The target is calmodulin from Vitrella brassicaformis.

Target sequence: MASAAAAGLSEIVQKQSVEAFKLLDRGSTGMLTAYQIAVAMRSLGHDLADEELDEVIQEYDVHVRGGINLDDFLSLVAKKEENTAEYEKLVHAFQVLDKDGNGFVSKERLKELMTTVGDKYTEGEFDELISEVKISSDGMLDYRELVHLLLRRGD

Starting minibinder sequence: SAHERKILLLTVQYIITMMKKIYYRMMVERLKDPANAKEREEKLALYKKYNGKYQEAKKALAAAEAQ

A model of the two together, with the target as the first chain:
Amino acid sequence: MASAAAAGLSEIVQKQSVEAFKLLDRGSTGMLTAYQIAVAMRSLGHDLADEELDEVIQEYDVHVRGGINLDDFLSLVAKKEENTAEYEKLVHAFQVLDKDGNGFVSKERLKELMTTVGDKYTEGEFDELISEVKISSDGMLDYRELVHLLLRRGD
Amino acid sequence: SAHERKILLLTVQYIITMMKKIYYRMMVERLKDPANAKEREEKLALYKKYNGKYQEAKKALAAAEAQ
């Protein structure tokens, strides 16, 4: 059965990922430990925060299995590559709205947009959605921070 | 221009559908208790609806930007 793990990776990224896995798998065990996962991901441009690494350890049962295999590693890389691409697309979309290029969007303007397209939201629903995003004294929010939050809460 | 207006409309749709999709995912996550099964099913349907609209908006925006 062909591995679905590599389906979302370009040929170049797949080759780089396999190479990184093999270099870090020093004993040729077919597995990377938690530390090796972090190093391999960093070499591919994905600097995992401690919280992200903990999530990987739990998701893949790294402590029980002794590590992750190549298919699991390729799946992890594919997920991070997809999240990076989606982040850039969403930031670009906000940049289309940000005529001054200052990196911010009005909270109230965003709320108005949320209430004029499709099903209406209550104020509480919108406020709950953005509750962790910092709002400046003039009612502006950093849309790079917003996009980061939205992607963490999404798939 | 007409093209610029199309890009603006599709951009707003892309952002809004993303935000609505995430909101309903949060609702589904909050309603894990079996006592909330009916409400959870309703929010899951809304999540699926807006995930579909999000994918359509994303595809439409990409196509318009390639023109």

All structures and effects below come from computational prediction, not measurement, and real binding may differ.

## Variant 1: Y14H and N36D

With Y14H and N36D, the binder is predicted to bind more tightly. Tyr14, in its first helix, hydrogen-bonds to target Glu86 and lies against Lys89, Leu90 and Ala93, whereas the smaller histidine only grazes Ala93. Binder position 36, in a loop, makes no lasting contact either way.

The binder settles into a new position. Its Leu9 and Val12 reach target Val117 and its Gln13 hydrogen-bonds to the Asp119 backbone, while contacts with target Leu110 and the Val117 backbone are among those lost. Removing the bulky ring may allow a better overall fit, although neither mutation is tested alone. This variant becomes the working design.

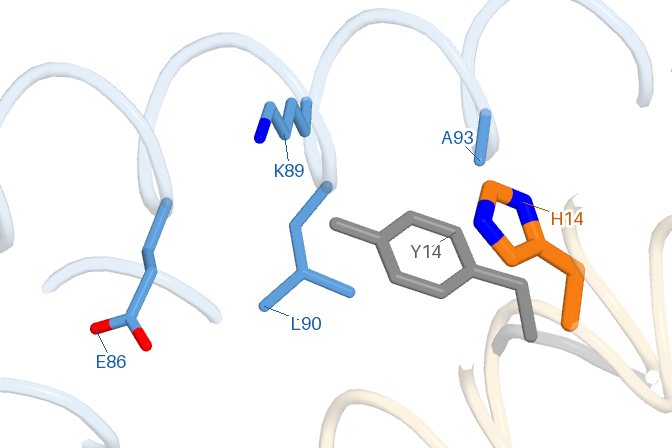
Y14H beside target Glu86, Lys89, Leu90 and Ala93, with the old side chain gray, the new one orange and target residues blue. Throughout, dashed lines are the polar contacts of just the one model drawn; the text goes by what most predictions agree on, which may be fewer bonds.

## Variant 2: M18V and Y54E

M18V with Y54E is predicted to weaken binding greatly. In the first helix, Met18 touches target Lys89 and Leu90, and the shorter valine retains only Leu90. In the second helix, Glu54 replaces a tyrosine that brushes target Lys89 and brings a negative charge close to Glu86. The binder moves, and its Gln13 loses hydrogen bonds to target Asp119. Reduced packing and charge repulsion may both contribute.

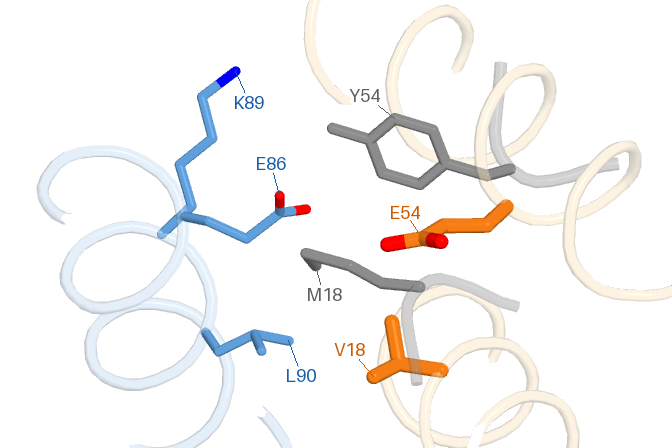
M18V and Y54E with target Glu86, Lys89 and Leu90.

## Variant 3: I16R and M19W

The predicted effect of I16R and M19W is strongly negative. In the working design, Ile16 contacts target Met114, Asp119 and Tyr121, and Met19 occupies a hydrophobic pocket lined by target Leu90, Phe94, Leu129, Leu146 and Leu150. The variant cannot be placed reliably, so its contacts are unknown. Tryptophan may be too bulky for the pocket, and arginine puts a charge on a largely nonpolar surface.

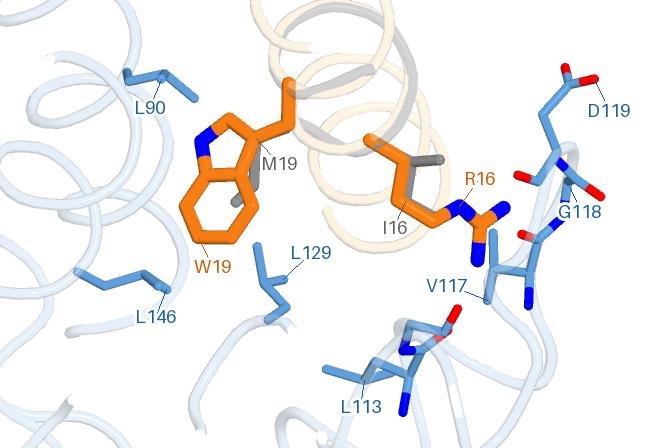
M19W and I16R overlaid on the working design's pose, with target residues including Leu90, Met114, Asp119, Leu129 and Leu146.

## Variant 4: L9F and V12A

The variant carrying L9F and V12A is predicted to bind much more weakly. Binder Leu9 and Val12 both rest against target Val117, and neither replacement does, although Ala12 still touches target Leu113. Binder Ile16 picks up Val117 but leaves Tyr121, and Gln13 loses its hydrogen bond to the target Asp119 backbone. Alanine is probably too short to span Leu113 and Val117, and the phenylalanine ring finds no stable partner.

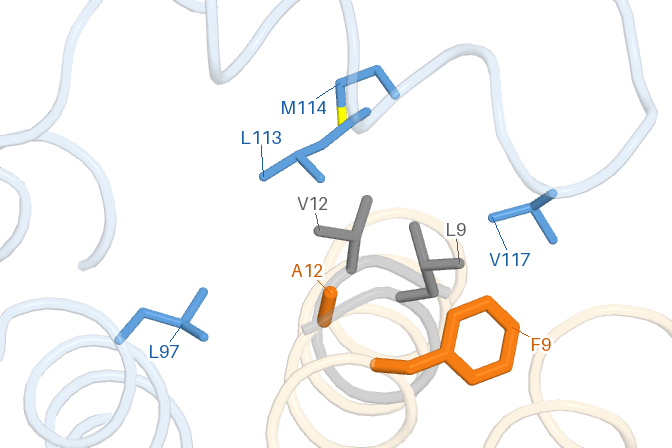
V12A and L9F near target Leu97, Leu113, Met114 and Val117.

## Variant 5: L9M and K21R

Together, L9M and K21R are predicted to weaken binding substantially. Binder Met9 keeps the contact with target Val117, and Arg21, further along the first helix, keeps the salt bridge to target Glu86. Binder Ile16 also gains a contact with Val117. Both mutations are chemically conservative, and the contacts do not explain the loss.

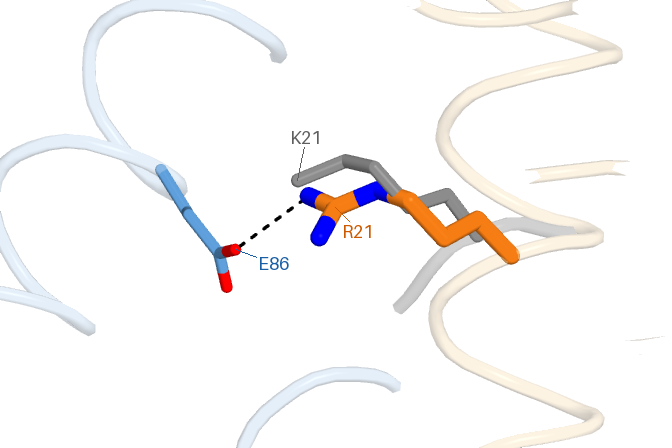
K21R next to target Glu86.

## Variant 6: L8S and I15F

L8S and I15F have a large negative predicted effect. Binder Leu8 covers target Leu113, and Ile15 sits among target Ala93, Phe94 and Leu97. No dependable binding position emerges for the variant. Serine gives up a hydrophobic surface, and a rigid aromatic ring may not fit the space that isoleucine fills.

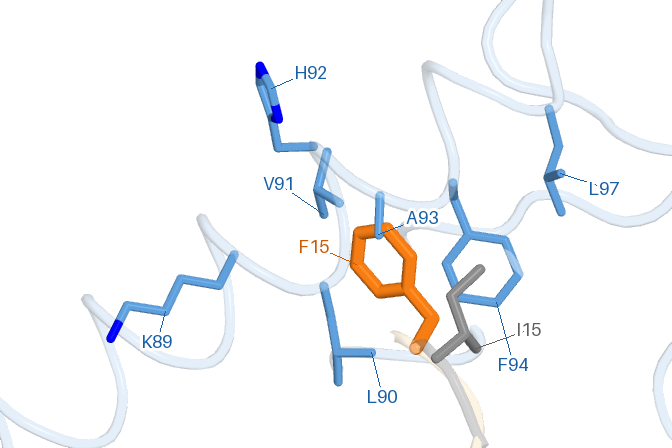
I15F superimposed on the working design's pose, with target residues including Leu90, Ala93, Phe94 and Leu97.

## Variant 7: R25N and Y54T

Introducing R25N and Y54T gives a binder that is predicted to bind far more weakly. Arg25, in the first helix, forms salt bridges with target Glu82 and Glu86, while Tyr54 has only a marginal contact with target Lys89. The variant's placement is uncertain. Asparagine lacks the charge and reach to replace arginine at this acidic patch, a plausible cause, though losing the tyrosine may also matter.

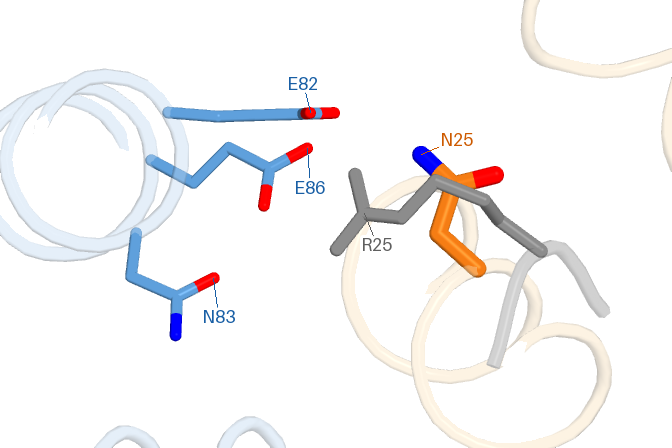
R25N overlaid on the working design's pose, near target Glu82, Asn83 and Glu86.

## Variant 8: V12I and I15M

The pair V12I and I15M is predicted to weaken binding. Binder Ile12 adds target Leu97 to the existing Leu113 and Val117 contacts, and Met15 keeps the same partners as isoleucine. Binder Tyr23 and Tyr24 gain hydrogen bonds to target Glu128 and Glu125, respectively, but Leu9 loses target Val117, and Gln13 and Ile16 no longer rest against Asp119. Even modest changes in hydrophobic shape appear to loosen the fit along this target loop.

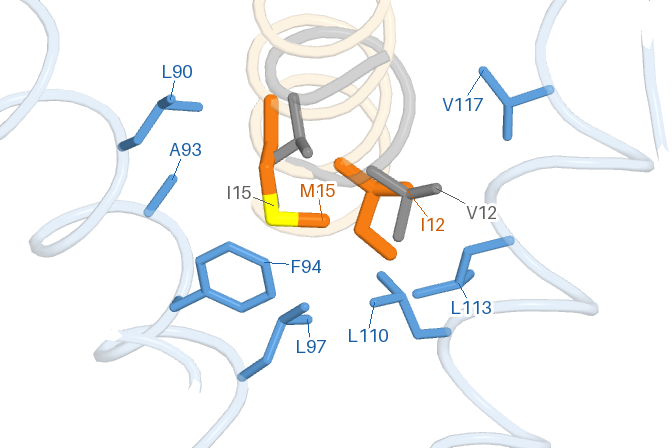
I15M and V12I with target residues including Ala93, Phe94, Leu97, Leu113 and Val117.

## Variant 9: I16E and Y54H

For I16E with Y54H, the predicted effect is sharply negative. Binder Glu16 touches target Met114 and Val117 but lacks isoleucine's contacts with Asp119 and Tyr121. Binder His54 gains a hydrogen bond to target Glu86, yet the binder is displaced and Gln13 no longer hydrogen-bonds to target Asp119. A carboxylate probably sits poorly between nonpolar side chains and an aspartate. The earlier arginine variant is also consistent with position 16 disfavoring charge.

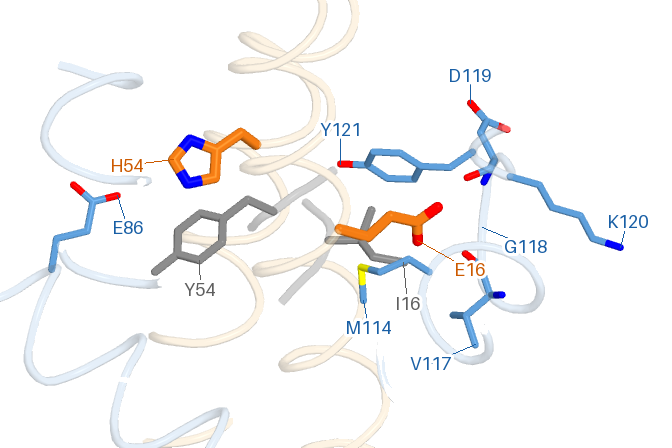
I16E and Y54H with target Glu86, Met114 and the loop from Val117 to Tyr121.

## Variant 10: M19E and K20R

Combining M19E and K20R is predicted to weaken binding severely. Binder Met19 fills the hydrophobic pocket, and Lys20 lies against target Tyr121 while hydrogen-bonding to the backbone of Asp119 and Lys120. The prediction yields no reliable complex. Burying glutamate among leucines is usually costly and is the likelier cause, although arginine may also fail to reproduce lysine's geometry.

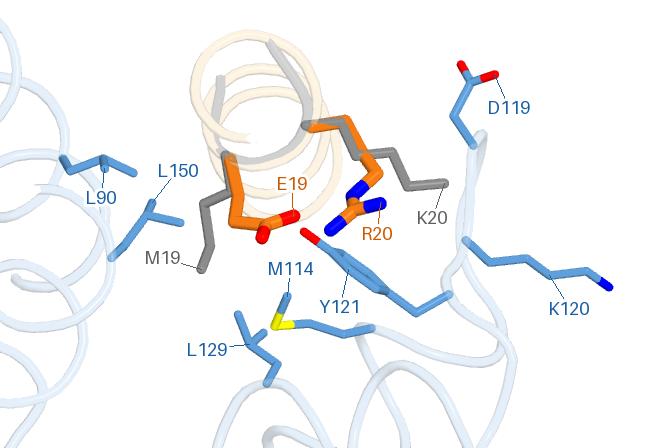
M19E and K20R laid over the working design's pose, with target residues including Leu90, Asp119, Tyr121, Leu129 and Leu150.

## Variant 11: V12A and K20S

With V12A and K20S, the binder is predicted to bind much more weakly. Binder Val12 and Lys20 hold opposite ends of the target's Val117 to Tyr121 loop, by packing and by backbone hydrogen bonds. The variant has no well-defined position on the target. Both replacements are shorter and probably cannot maintain those contacts.

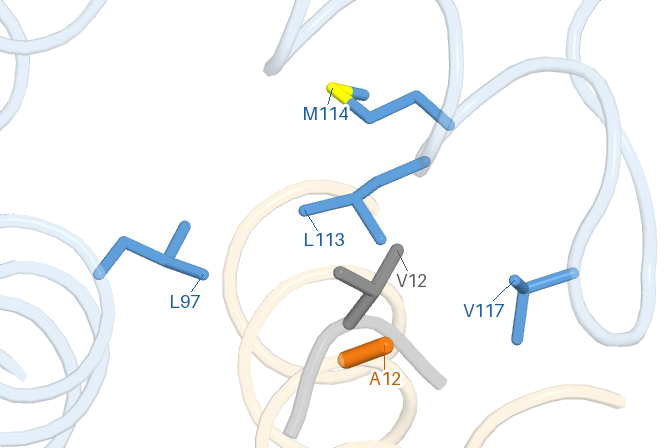
V12A near target Leu97, Leu113, Met114 and Val117.

## Variant 12: I15V and M19L

I15V plus M19L has a strongly negative predicted effect. These binder positions face the hydrophobic surface around target Phe94, and the variant cannot be positioned with confidence. Both replacements are nonpolar, so hydrophobicity alone seems insufficient. Valine may leave a gap, and branched leucine may not reach into the pocket as flexible methionine does.

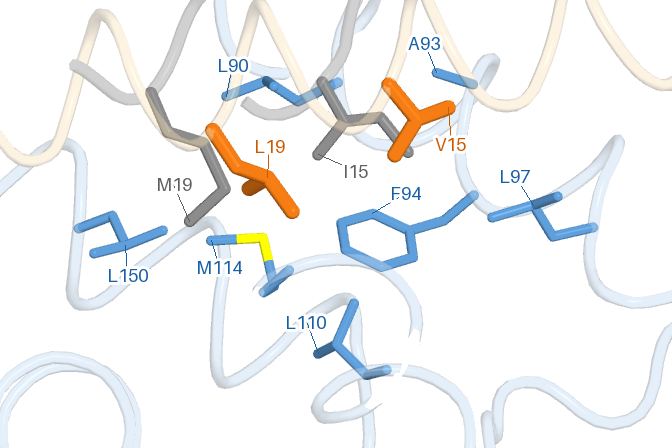
M19L and I15V with target residues including Leu90, Ala93, Phe94, Leu97 and Leu150.

## Variant 13: H14M and I22F

The mutations H14M and I22F are predicted to weaken binding markedly. Binder Met14 only skims target Lys89, Leu90 and Ala93. Binder Phe22 keeps isoleucine's contacts with target Leu150 and Leu151 but trades Glu86 for Gly154. The binder shifts, breaking the hydrogen bonds between its Gln13 and target Asp119. The larger ring may push the helix out of place, though a contribution from Met14 cannot be excluded.

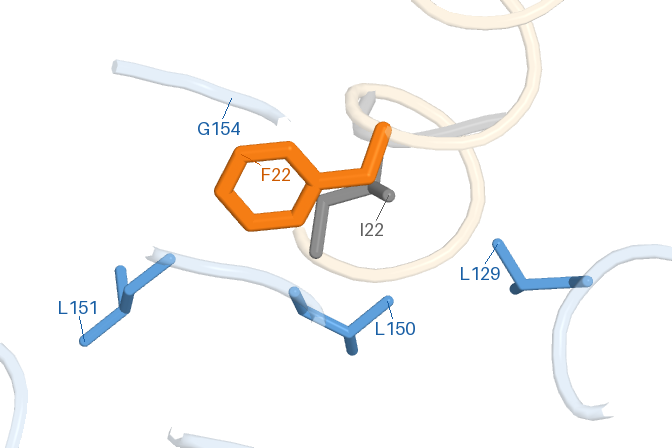
I22F with target Leu129, Leu150, Leu151 and Gly154, the earlier binder overlaid on the new pose.

## Variant 14: M26Q and Y50F

The variant with M26Q and Y50F is predicted to bind more tightly. In the first helix, Met26 touches target Leu151, whereas glutamine hydrogen-bonds to the Leu150 backbone and lies against Gly154. In the second helix, Phe50 rests on target Asp119 just as tyrosine does. An amide plausibly suits the backbone groups available at the end of the target's last helix, but the gain cannot be assigned to either mutation alone. Both are carried into the working design.

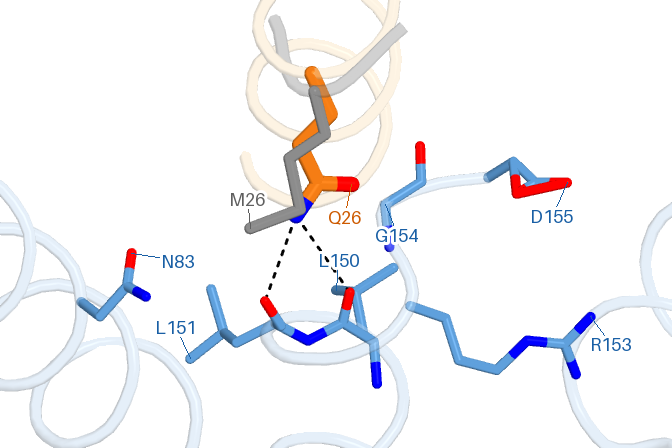
M26Q with target residues including Leu150, Leu151, Arg153 and Gly154.

## Variant 15: K38E and A60K

K38E and A60K leave predicted binding essentially unchanged. Both lie in the binder's second helix and make no lasting target contact before or after mutation, which probably explains why the charge changes are tolerated. Neither is retained.

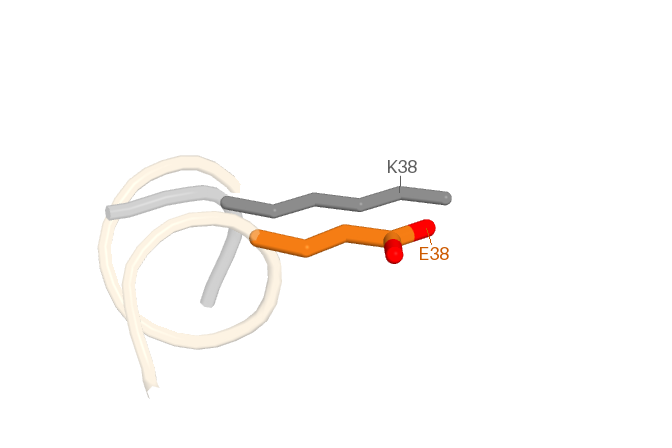
K38E, with no target residue close enough to be drawn.

## Variant 16: I7V and I15N

I7V together with I15N is predicted to weaken binding greatly. Binder Ile7 merely brushes target Val96, whereas Ile15 is set against target Ala93, Phe94 and Leu97. The variant's binding position is unresolved. A polar amide on this hydrophobic surface is the more probable cause, in keeping with the losses in the other variants that replace Ile15.

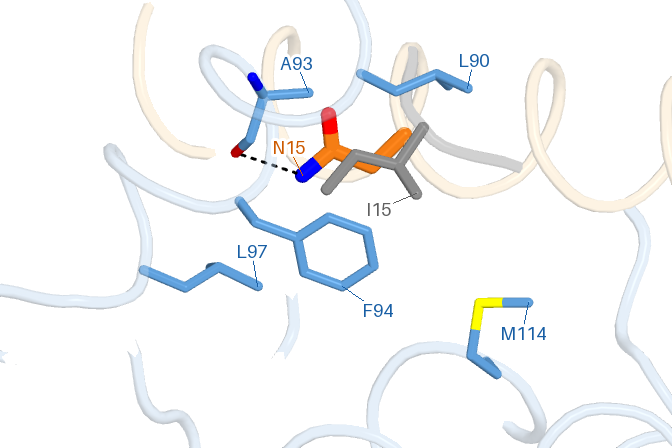
I15N among target Leu90, Ala93, Phe94, Leu97 and Met114.

## Variant 17: L9K and R30K

The predicted effect of L9K and R30K is neutral. Binder Lys9 makes only a faint contact with target Val117, and Lys30 preserves arginine's hydrogen bond to the target Arg153 backbone. Leu9 therefore seems dispensable, which suggests that the losses in variants 4 and 5 owe more to their other mutations. The working design is unchanged.

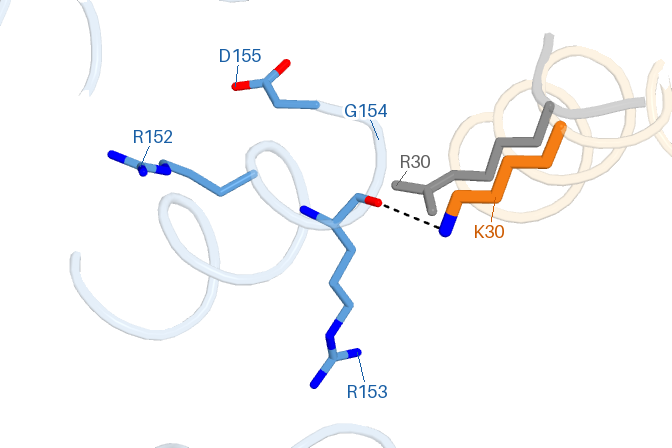
R30K beside target Arg152, Arg153, Gly154 and Asp155.

## Variant 18: F50V and K53F

With F50V and K53F in its second helix, the binder is predicted to bind more weakly. Val50 scarcely reaches target Asp119, and Phe53 touches that residue but cannot form lysine's salt bridge. Binder Lys20 gains a salt bridge to Asp119, while Leu8, Leu9 and Thr11 lose contacts with target Leu113, Val117 and Leu97, respectively. The aspartate appears better served by a ring at position 50 and a positive charge at 53.

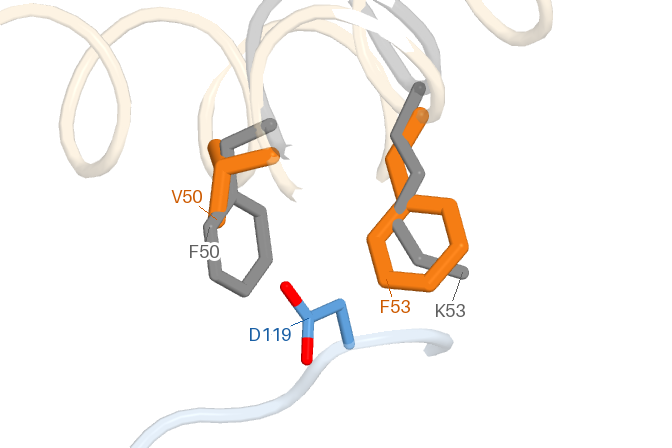
K53F and F50V next to target Asp119.

## Final design and target preferences

The best design overall is variant 14, which carries Y14H, N36D, M26Q and Y50F. It is predicted to bind more tightly than the starting design, and its interface is modelled with confidence.

Final sequence: SAHERKILLLTVQHIITMMKKIYYRQMVERLKDPADAKEREEKLALYKKFNGKYQEAKKALAAAEAQ

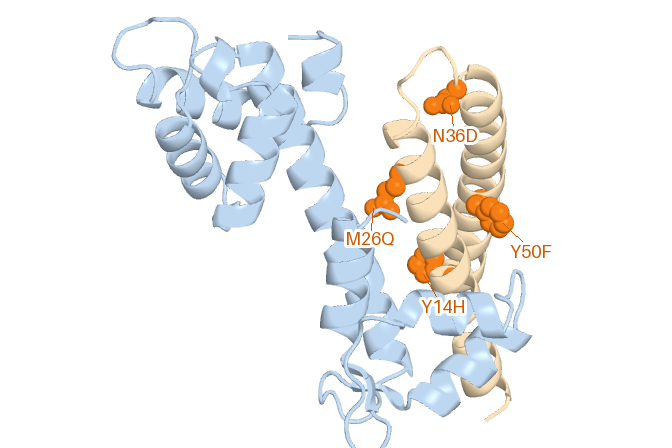
The final complex, with the target pale blue, the binder pale orange and side chains that differ from the start as orange spheres.

Because all mutations come in pairs, the preferences at single positions are inferences. The predictions favor a helix with a closely fitted nonpolar face. Binder Ile15 meets target Ala93, Phe94 and Leu97, and Met19 enters the pocket of target Leu90, Leu129, Leu146 and Leu150. Binder Val12, Ile16, Met18 and Ile22 extend this face with medium-sized hydrophobic side chains. At position 14, histidine is favored over tyrosine despite making less contact.

Around this core, the predictions favor polar groups matched to specific partners. Binder Lys21 and Arg25 supply positive charge to the acidic patch of target Glu82 and Glu86. Binder Gln13, Lys20, Phe50 and Lys53 hold the target loop around Asp119 through hydrogen bonds, packing and a salt bridge. Binder Gln26 and either arginine or lysine at position 30 donate hydrogen bonds to the backbone near the target's C-terminus.

The changes to avoid, according to the predictions, are charged, polar or aromatic residues in the core, shorter side chains at binder positions 12, 20 and 25, and negative charge near target Glu86. Even conservative swaps at binder positions 15 and 19 accompany predicted losses, as does every replacement of Tyr54. Binder positions 38 and 60, away from the interface, appear to tolerate changes in charge.